The target was a bacterial arginine--tRNA ligase.

Target sequence: MSVRRQTEVNFSWEEVLSFEGETGPYLQYTHARLSSLLRNHEHDVTKDIDYSLLNNPEEKRVVELLADFPDAIVDAARLYDPNLIANHLIQLAGAFNKFYQRKDSEGRIDKIISDNEKLTNARIALVKSVQIVIKEGLRLLGIQAPEAM

Starting binder sequence: GREREIGALIRALQRAGMAEDPEEALRILEDLASRPFEDREVARRARRVLRRYRRILRNPDLDDEEFEIRADGLVDDAVLELLASR

A model of the two together, with the target as the first chain:
């Protein structure tokens, strides 16, 4: 019994529309924005990332939802409910947006890309992780993940 | 119905979020706020997004990148609230 034998689950667009109609398009829009953000930067997100720098509540929430994604997949498969994947991705998108628009103590946007190179590298790695999870979730739902919109 | 009007609001907000030009986004939000929505809460939300967008536009302290982040955040927050209210 091979675990790799056709383990992918895809849903038709009609099935995705059962997710309240607008969820699929919003996740596609989110993936396109994440992809655009990453294309504009050349960072090595695979080496020397100091993850301890991701220590504010908004960042921790994103990390938590990334870590919980495998459980969302298992639950969706066990219960035959693709909405569990879609809802998890919506929560992840929401958490990412709070991180994206987070303000520092002076009320200015704490930009993902800044003069602090180590922090920027950690934040770009976080952005890449979010993009990967949304893309994989869309794939499991049978939806194309656009690189631009 | 309320569900149809929520869908229309979400789609318009997403179009505004995809606009490359603040003038285009503003036109979309102004059109949205002027629609005769039957549901009072949908109409109120449409007008609130426009008010907040105008406030961001009029803020002289924002550079272009910070403006974009705040505008994106406003639209995304509104869409996510509507999705969660289902």
């Amino acid at each position: 019994m091979s675990v790799r034998r056709q383990t992918e689950v895809n849903f038709s667009w009609e099935e995705v529309l059962s997710f309240e109609g607008e969820t699929g398009p919003y996740l596609q829009y989110t993936h396109a924005r994440l992809s655009s953000l990453l294309r504009n930067h050349e960072h090595d997100v695979t080496k020397d990332i100091d993850y301890s720098l991701l220590n504010n509540p908004e960042e921790k929430r994103v990390v938590e939802l990334l870590a919980d994604f495998p459980d969302a997949i298992v639950d969706a498969a066990r219960l035959y409910d693709p909405n569990l994947i879609a809802n998890h991705l919506i929560q992840l998108a929401g958490a990412f947006n709070k991180f994206y628009q987070r303000k520092d103590s002076e009320g200015r946007i704490d930009k993902i890309i800044s003069d602090n190179e180590k922090l920027t590298n950690a934040r770009i790695a976080l952005v890449k992780s979010v993009q990967i999870v949304i893309k994989e979730g869309l794939r499991l739902l049978g939806i194309q993940a656009p690189e631009a919109m | 119905g309320r569900e149809r009007e929520i869908g229309a609001l979400i789609r318009a907000l997403q179009r505004a979020g995809m606009a490359e030009d603040p003038e285009e986004a503003l036109r979309i939000l102004e059109d949205l706020a002027s629609r005769p929505f039957e549901d009072r809460e949908v109409a109120r939300r449409a007008r609130r997004v426009l008010r907040r967008y105008r406030r961001i536009l009029r803020n002289p302290d924002l550079d272009d990148e910070e403006f974009e982040i705040r505008a994106d955040g406003l639209v995304d927050d509104a869409v996510l609230e509507l999705l969660a209210s289902r």

Every structure and every verdict on binding below is a prediction from a scored model of the interface, not a measurement.

## Step 1: D72S

In helix 4 of the binder, D72 formed a salt bridge with target R33 and a hydrogen bond with target Y100, packing against both. The substitution D72S left predicted stability essentially unchanged, and the starting design remained the parent. Serine only grazed those two residues, which suggested that the aspartate's contacts were dispensable.

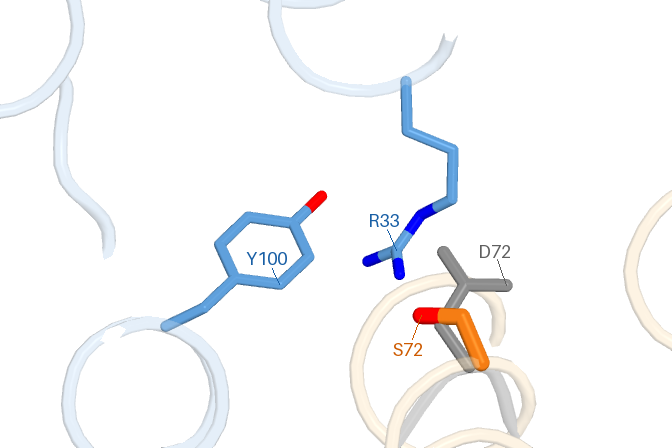
D72S beside target R33 and Y100, with the old side chain in gray, the new one in orange and target residues in blue. The close-ups each come from a single predicted structure, whose polar contacts are dashed; a bond that most other predictions lack is treated as absent in the text.

## Step 2: G7N

G7N added a side chain in helix 1, where glycine had brushed target E22. The variant scored level with the parent and was not retained. Asparagine packed against E22, but the contact apparently added little.

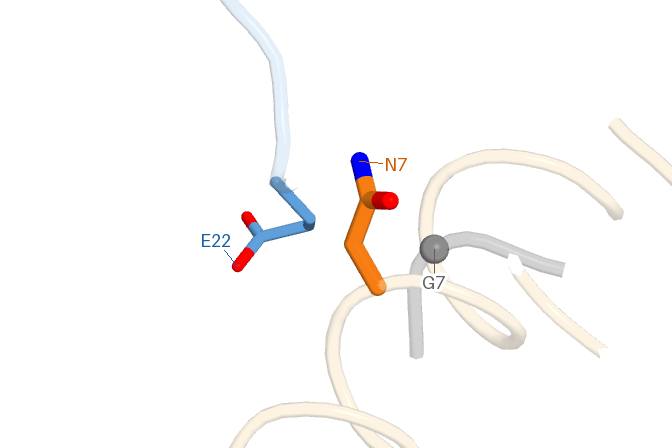
G7N near target E22.

## Step 3: R86Q

R86Q altered the binder's last residue, an arginine in slight contact with target E20. This substitution was predicted to stabilize the complex, and the variant became the parent. Glutamine merely grazed target E22, while binder E66 lost its salt bridge to target R108. The contacts did not explain the gain.

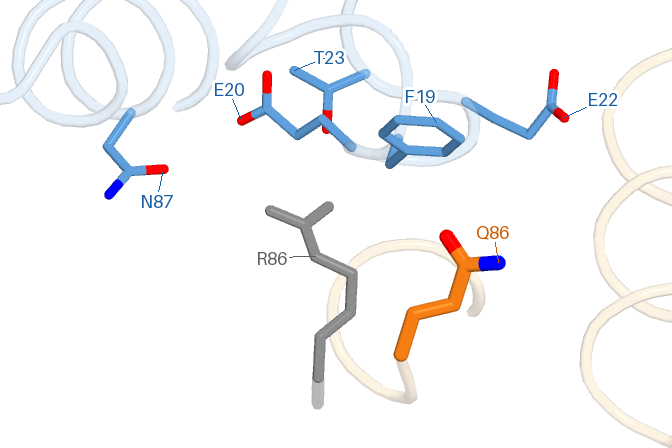
R86Q with target F19, E20, E22, T23 and N87.

## Step 4: D61S

The loop residue D61, replaced in D61S, had no persistent contact with the target. The score was about the same, so the parent was kept. Serine made only glancing contact with target R108, as might be expected of a peripheral position.

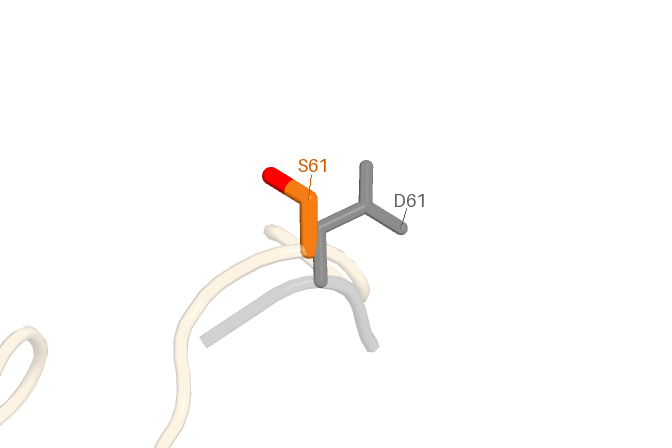
D61S, with no target residue near enough to be drawn.

## Step 5: G7N, E68K and D72K

G7N was combined with two helix 4 substitutions, E68K and D72K. G7 and E68 had lightly touched target E22 and Y100, respectively, while D72 engaged target R33 and Y100. By the score the variant was inferior, and it was discarded.

N7 again packed on E22, K68 had no lasting contact, and K72 only brushed target Y29. Because serine had been tolerated at 72, losing the aspartate seemed an insufficient explanation. A positive charge near R33 may have been unfavorable, although neither lysine was tested alone.

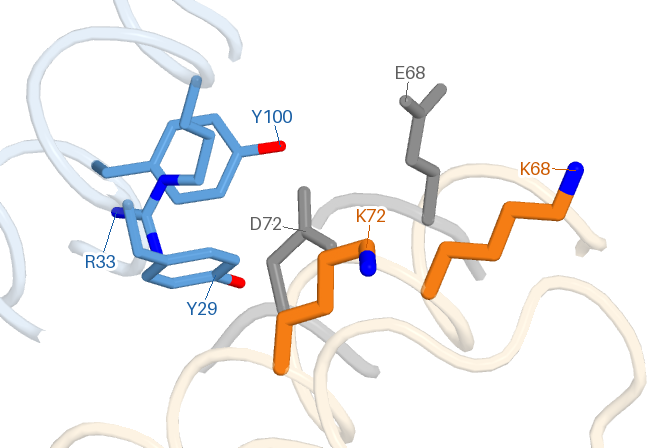
D72K and E68K with target Y29, R33 and Y100.

## Step 6: E66L

E66L replaced a helix 4 glutamate that packed against target I109. It was predicted to destabilize the complex greatly and was rejected. The variant could not be placed on the target with confidence, so its contacts were unknown. Although I109 is hydrophobic, target R108 and K111 lie close by, and this basic loop probably favored an acidic partner.

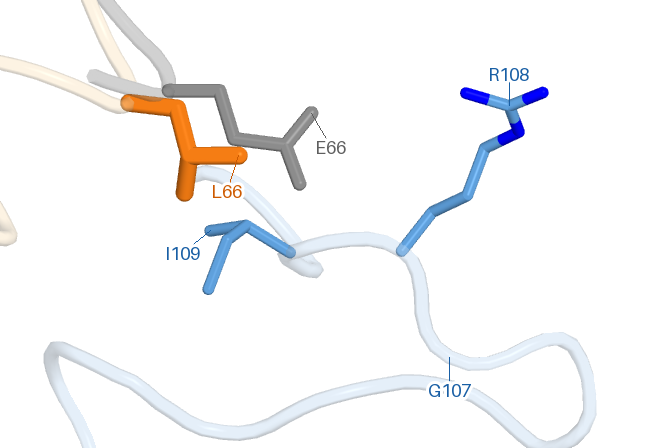
E66L, overlaid on the parent's pose, with target G107, R108 and I109.

## Step 7: Q14N, G73E and L80E

Q14N shortened a helix 1 side chain resting on target Y29. In helix 4, G73E replaced a glycine that grazed target Q101, and L80E a leucine packed on target Y26. The combination scored far below the parent and went no further.

N14 still met Y29, and E73 packed on Q101 and formed a salt bridge with target K103. However, E80 scarcely reached Y26, binder D76 lost its hydrogen bond to that tyrosine, and binder E66 and R70 no longer packed on target I109. These losses plausibly outweighed the new salt bridge, but no single substitution could be blamed.

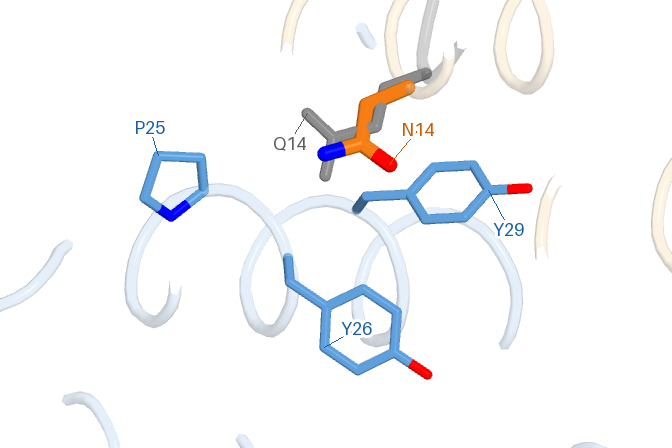
Q14N with target P25, Y26 and Y29.

## Step 8: E65S, D72E and L80A

E65S, D72E and L80A all lay in helix 4. E65 had formed a salt bridge with target K111, D72 had engaged target R33 and Y100, and L80 had packed on target Y26. Together they were predicted to be strongly destabilizing, and the parent stood.

E72 preserved the salt bridge and hydrogen bond, but S65 barely reached K111 and A80 had no steady contact. Binder D76 again lost its hydrogen bond to Y26. Weakened contact with this tyrosine, shared with step 7, was a likely contributor.

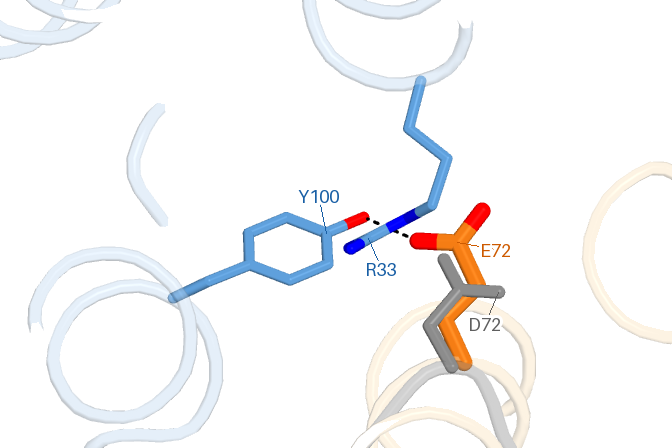
D72E with target R33 and Y100.

## Step 9: R70Y, D76L and L80W

R70Y, D76L and L80W made helix 4 more hydrophobic. R70 had packed on target I109 and hydrogen-bonded to the backbone of target G107, close to the like charge of target K103. D76 had made a hydrogen bond to target Y26, a salt bridge to target R33 and contact with target N97, and L80 had rested on Y26. The result was inferior by the score and was set aside.

Y70 hydrogen-bonded to K103, L76 packed on target Y26, Y29 and N97, and W80 extended to target I90 and G94. The added packing may not have compensated for the polar bonds of D76, especially as binder D72 also lost contact with target Y100.

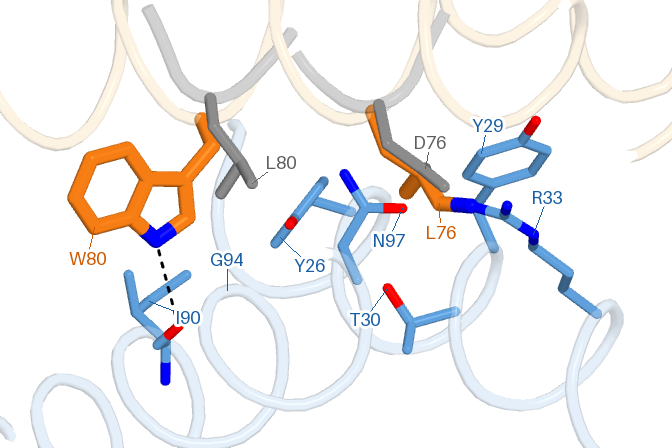
D76L and L80W with target Y26, Y29, T30, R33, I90, G94 and N97.

## Step 10: E66A, E68F and V79E

E66A, E68F and V79E changed helix 4 residues that had packed on target I109, brushed target Y100 and packed on target Y26, respectively. A large loss of stability was predicted, and none was carried forward.

A66 only skimmed I109, F68 gained no real hold on Y100, and E79 lay against Y26 and target Y29. Step 6 made the loss of E66 a reasonable suspect, although placing a charge against two aromatic rings may also have been costly.

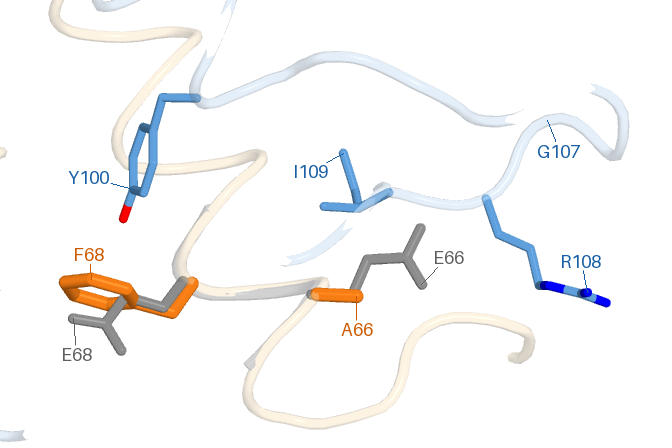
E66A and E68F with target Y100, G107, R108 and I109.

## Step 11: Q14I, R70L and D72S

Q14I and R70L were introduced together with D72S. Q14 had packed on target Y29, R70 had contacted target G107 and I109 near K103, and D72 had engaged target R33 and Y100. This variant was superior by the score and became the parent.

I14 packed across target P25, Y26 and Y29, a ring-rich surface suited to a branched hydrocarbon. L70 kept the I109 contact without bringing a positive charge near K103, and S72 hydrogen-bonded to R33. Binder E66 regained its salt bridge to target R108, and binder V75 met Y29. Since D72S alone had been neutral, the gain probably involved one or both hydrophobic substitutions, but their effects were not separated.

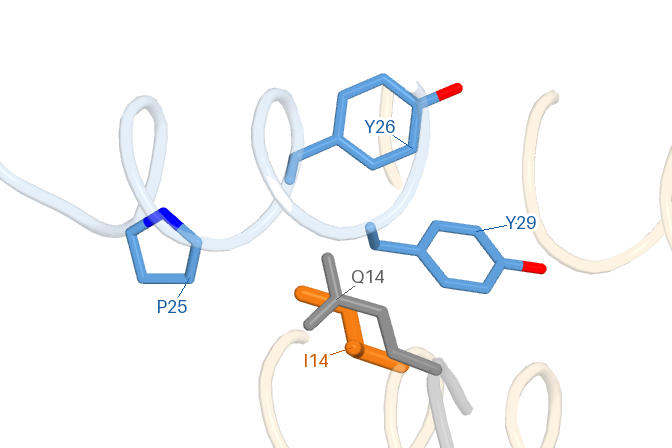
Q14I with target P25, Y26 and Y29.

## Step 12: I69L

I69L exchanged one isomer for another in helix 4, where isoleucine packed among target Y100, Q101 and I109. The variant was markedly inferior by the score and was rejected. Leucine retained Y100 and I109 but missed Q101, and binder E66 lost its salt bridge to target R108. The site evidently depended on side-chain shape as well as hydrophobicity.

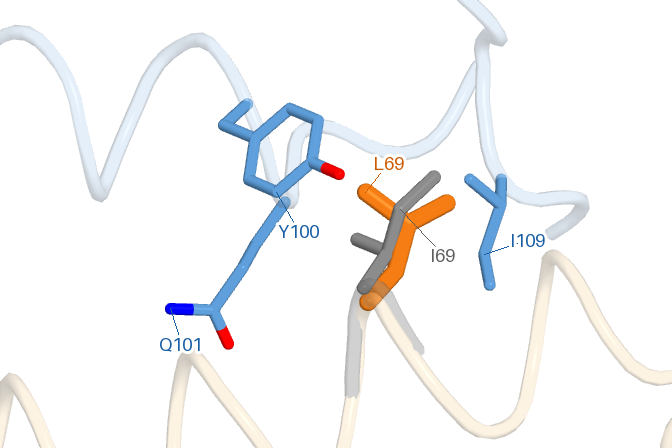
I69L with target Y100, Q101 and I109.

## Step 13: R11H

In helix 1, R11 packed against target E22 and formed a salt bridge with it. R11H had no appreciable effect on predicted stability, and the parent was kept. Histidine hardly touched E22, implying that this ion pair contributed little.

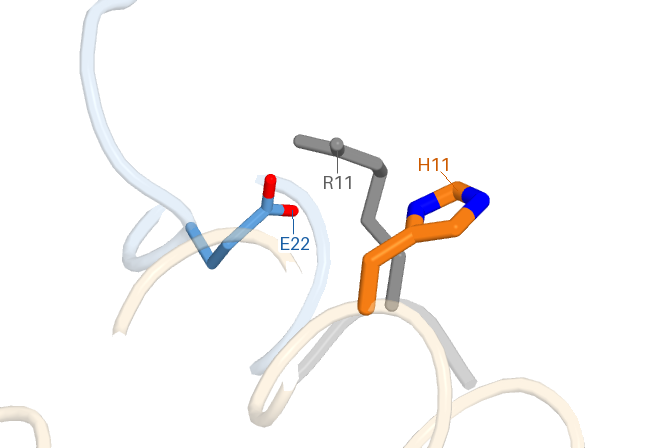
R11H near target E22.

## Step 14: E68D

E68D shortened a side chain that only brushed target Y100. The variant scored much like the parent and was not adopted. Aspartate had no lasting contact, and the salt bridge from binder E66 to target R108 disappeared. That bridge alone was therefore unlikely to explain the outcome of step 12.

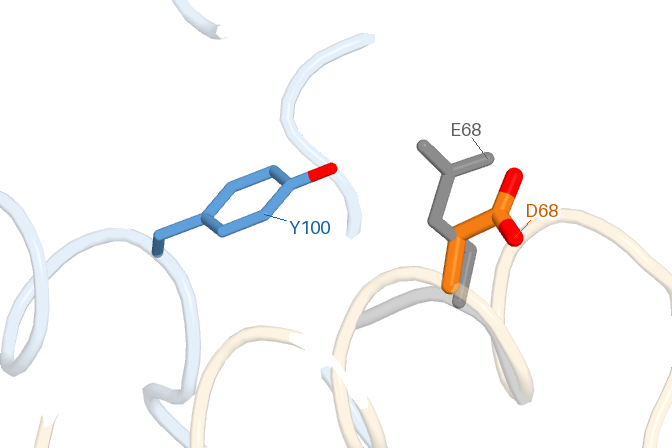
E68D near target Y100.

## Step 15: E65K

E65K reversed the charge of a residue that, in this parent, packed on target K111 without a salt bridge. Predicted stability barely moved, and the parent remained. Lysine also packed on K111, suggesting that charge mattered little here, perhaps because long, flexible side chains can keep their charged tips apart.

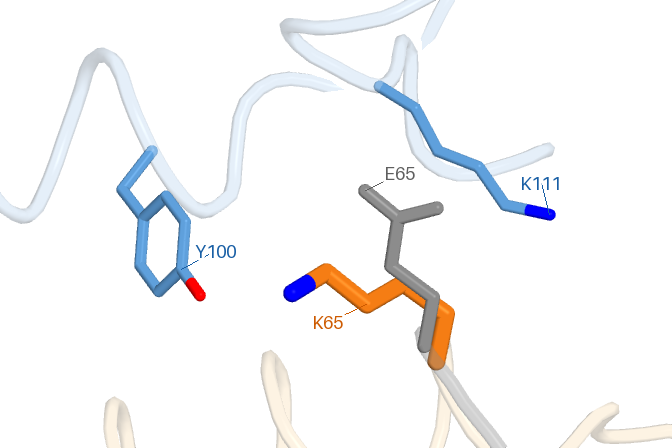
E65K with target Y100 and K111.

## Step 16: I10L, R11E and E66K

I10L and R11E changed two residues packed on target E22, the second also through a salt bridge. They accompanied E66K, where glutamate had paired with target R108 and packed on target I109 and K111. The set was predicted to destabilize the complex severely and was discarded.

The binder shifted on the target. L10 still met E22, E11 lost contact, and K66 retained only K111. Both charge reversals could have caused repulsion, and the result agreed with the earlier replacements of E66.

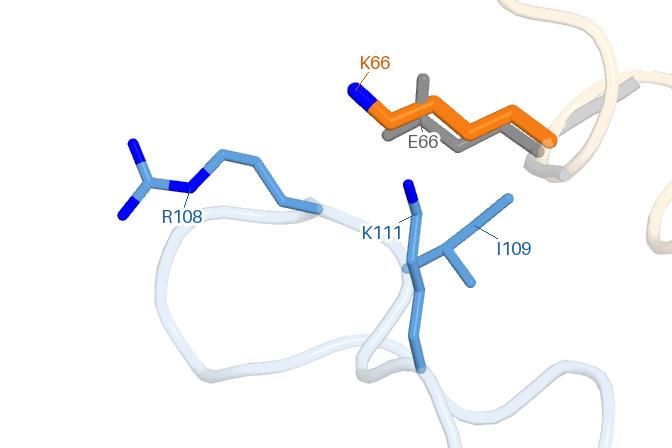
E66K with target R108, I109 and K111.

## Step 17: G7S

G7S returned to the helix 1 glycine that grazed target E22. The score did not distinguish the variant from the parent, which was retained. Serine packed on E22, like asparagine before it, with no evident benefit.

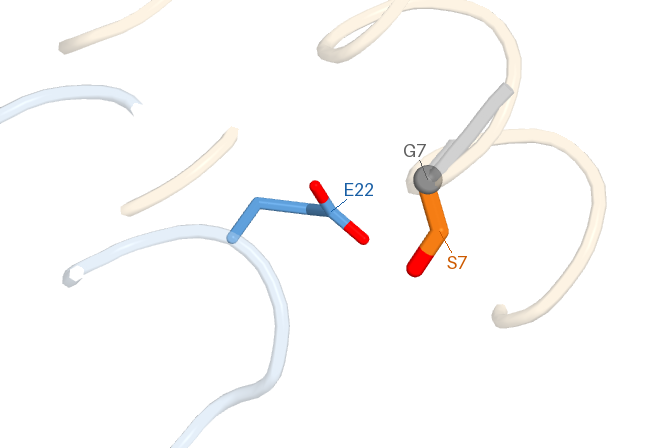
G7S near target E22.

## The final design

The best design came from step 11. It carried Q14I, R70L, D72S and R86Q, had a confidently modeled interface, and was superior to the starting design by the score.

Final binder sequence: GREREIGALIRALIRAGMAEDPEEALRILEDLASRPFEDREVARRARRVLRRYRRILRNPDLDDEEFEILASGLVDDAVLELLASQ

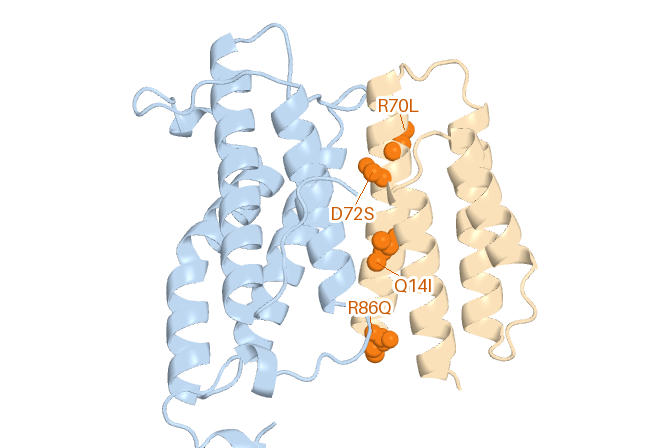
The final complex, with the target in pale blue, the binder in pale orange and the substituted side chains as orange spheres.

The predictions favored a binder that engaged two regions of the target. Near the target's basic loop, they favored glutamate at binder position 66 and isoleucine at 69, the two positions where single substitutions were very costly. Leucine at 70 suited target I109. Around target Y26 and Y29, the preferred design placed hydrophobic I14, M18, V75, V79, L80 and L83, with D76 bonding to target Y26, R33 and N97. Support for these choices, and for L70, came only from combined substitutions or modeled contacts.

Binder position 72 accepted aspartate or serine, positions 7, 11, 61, 65 and 68 tolerated the single substitutions tried, and glutamine was favored over arginine at 86 for unclear reasons. The predictions argued against replacing E66 or reshaping I69 and, less directly, against lysine at 72, the loss of D76, or a small or charged residue at 80.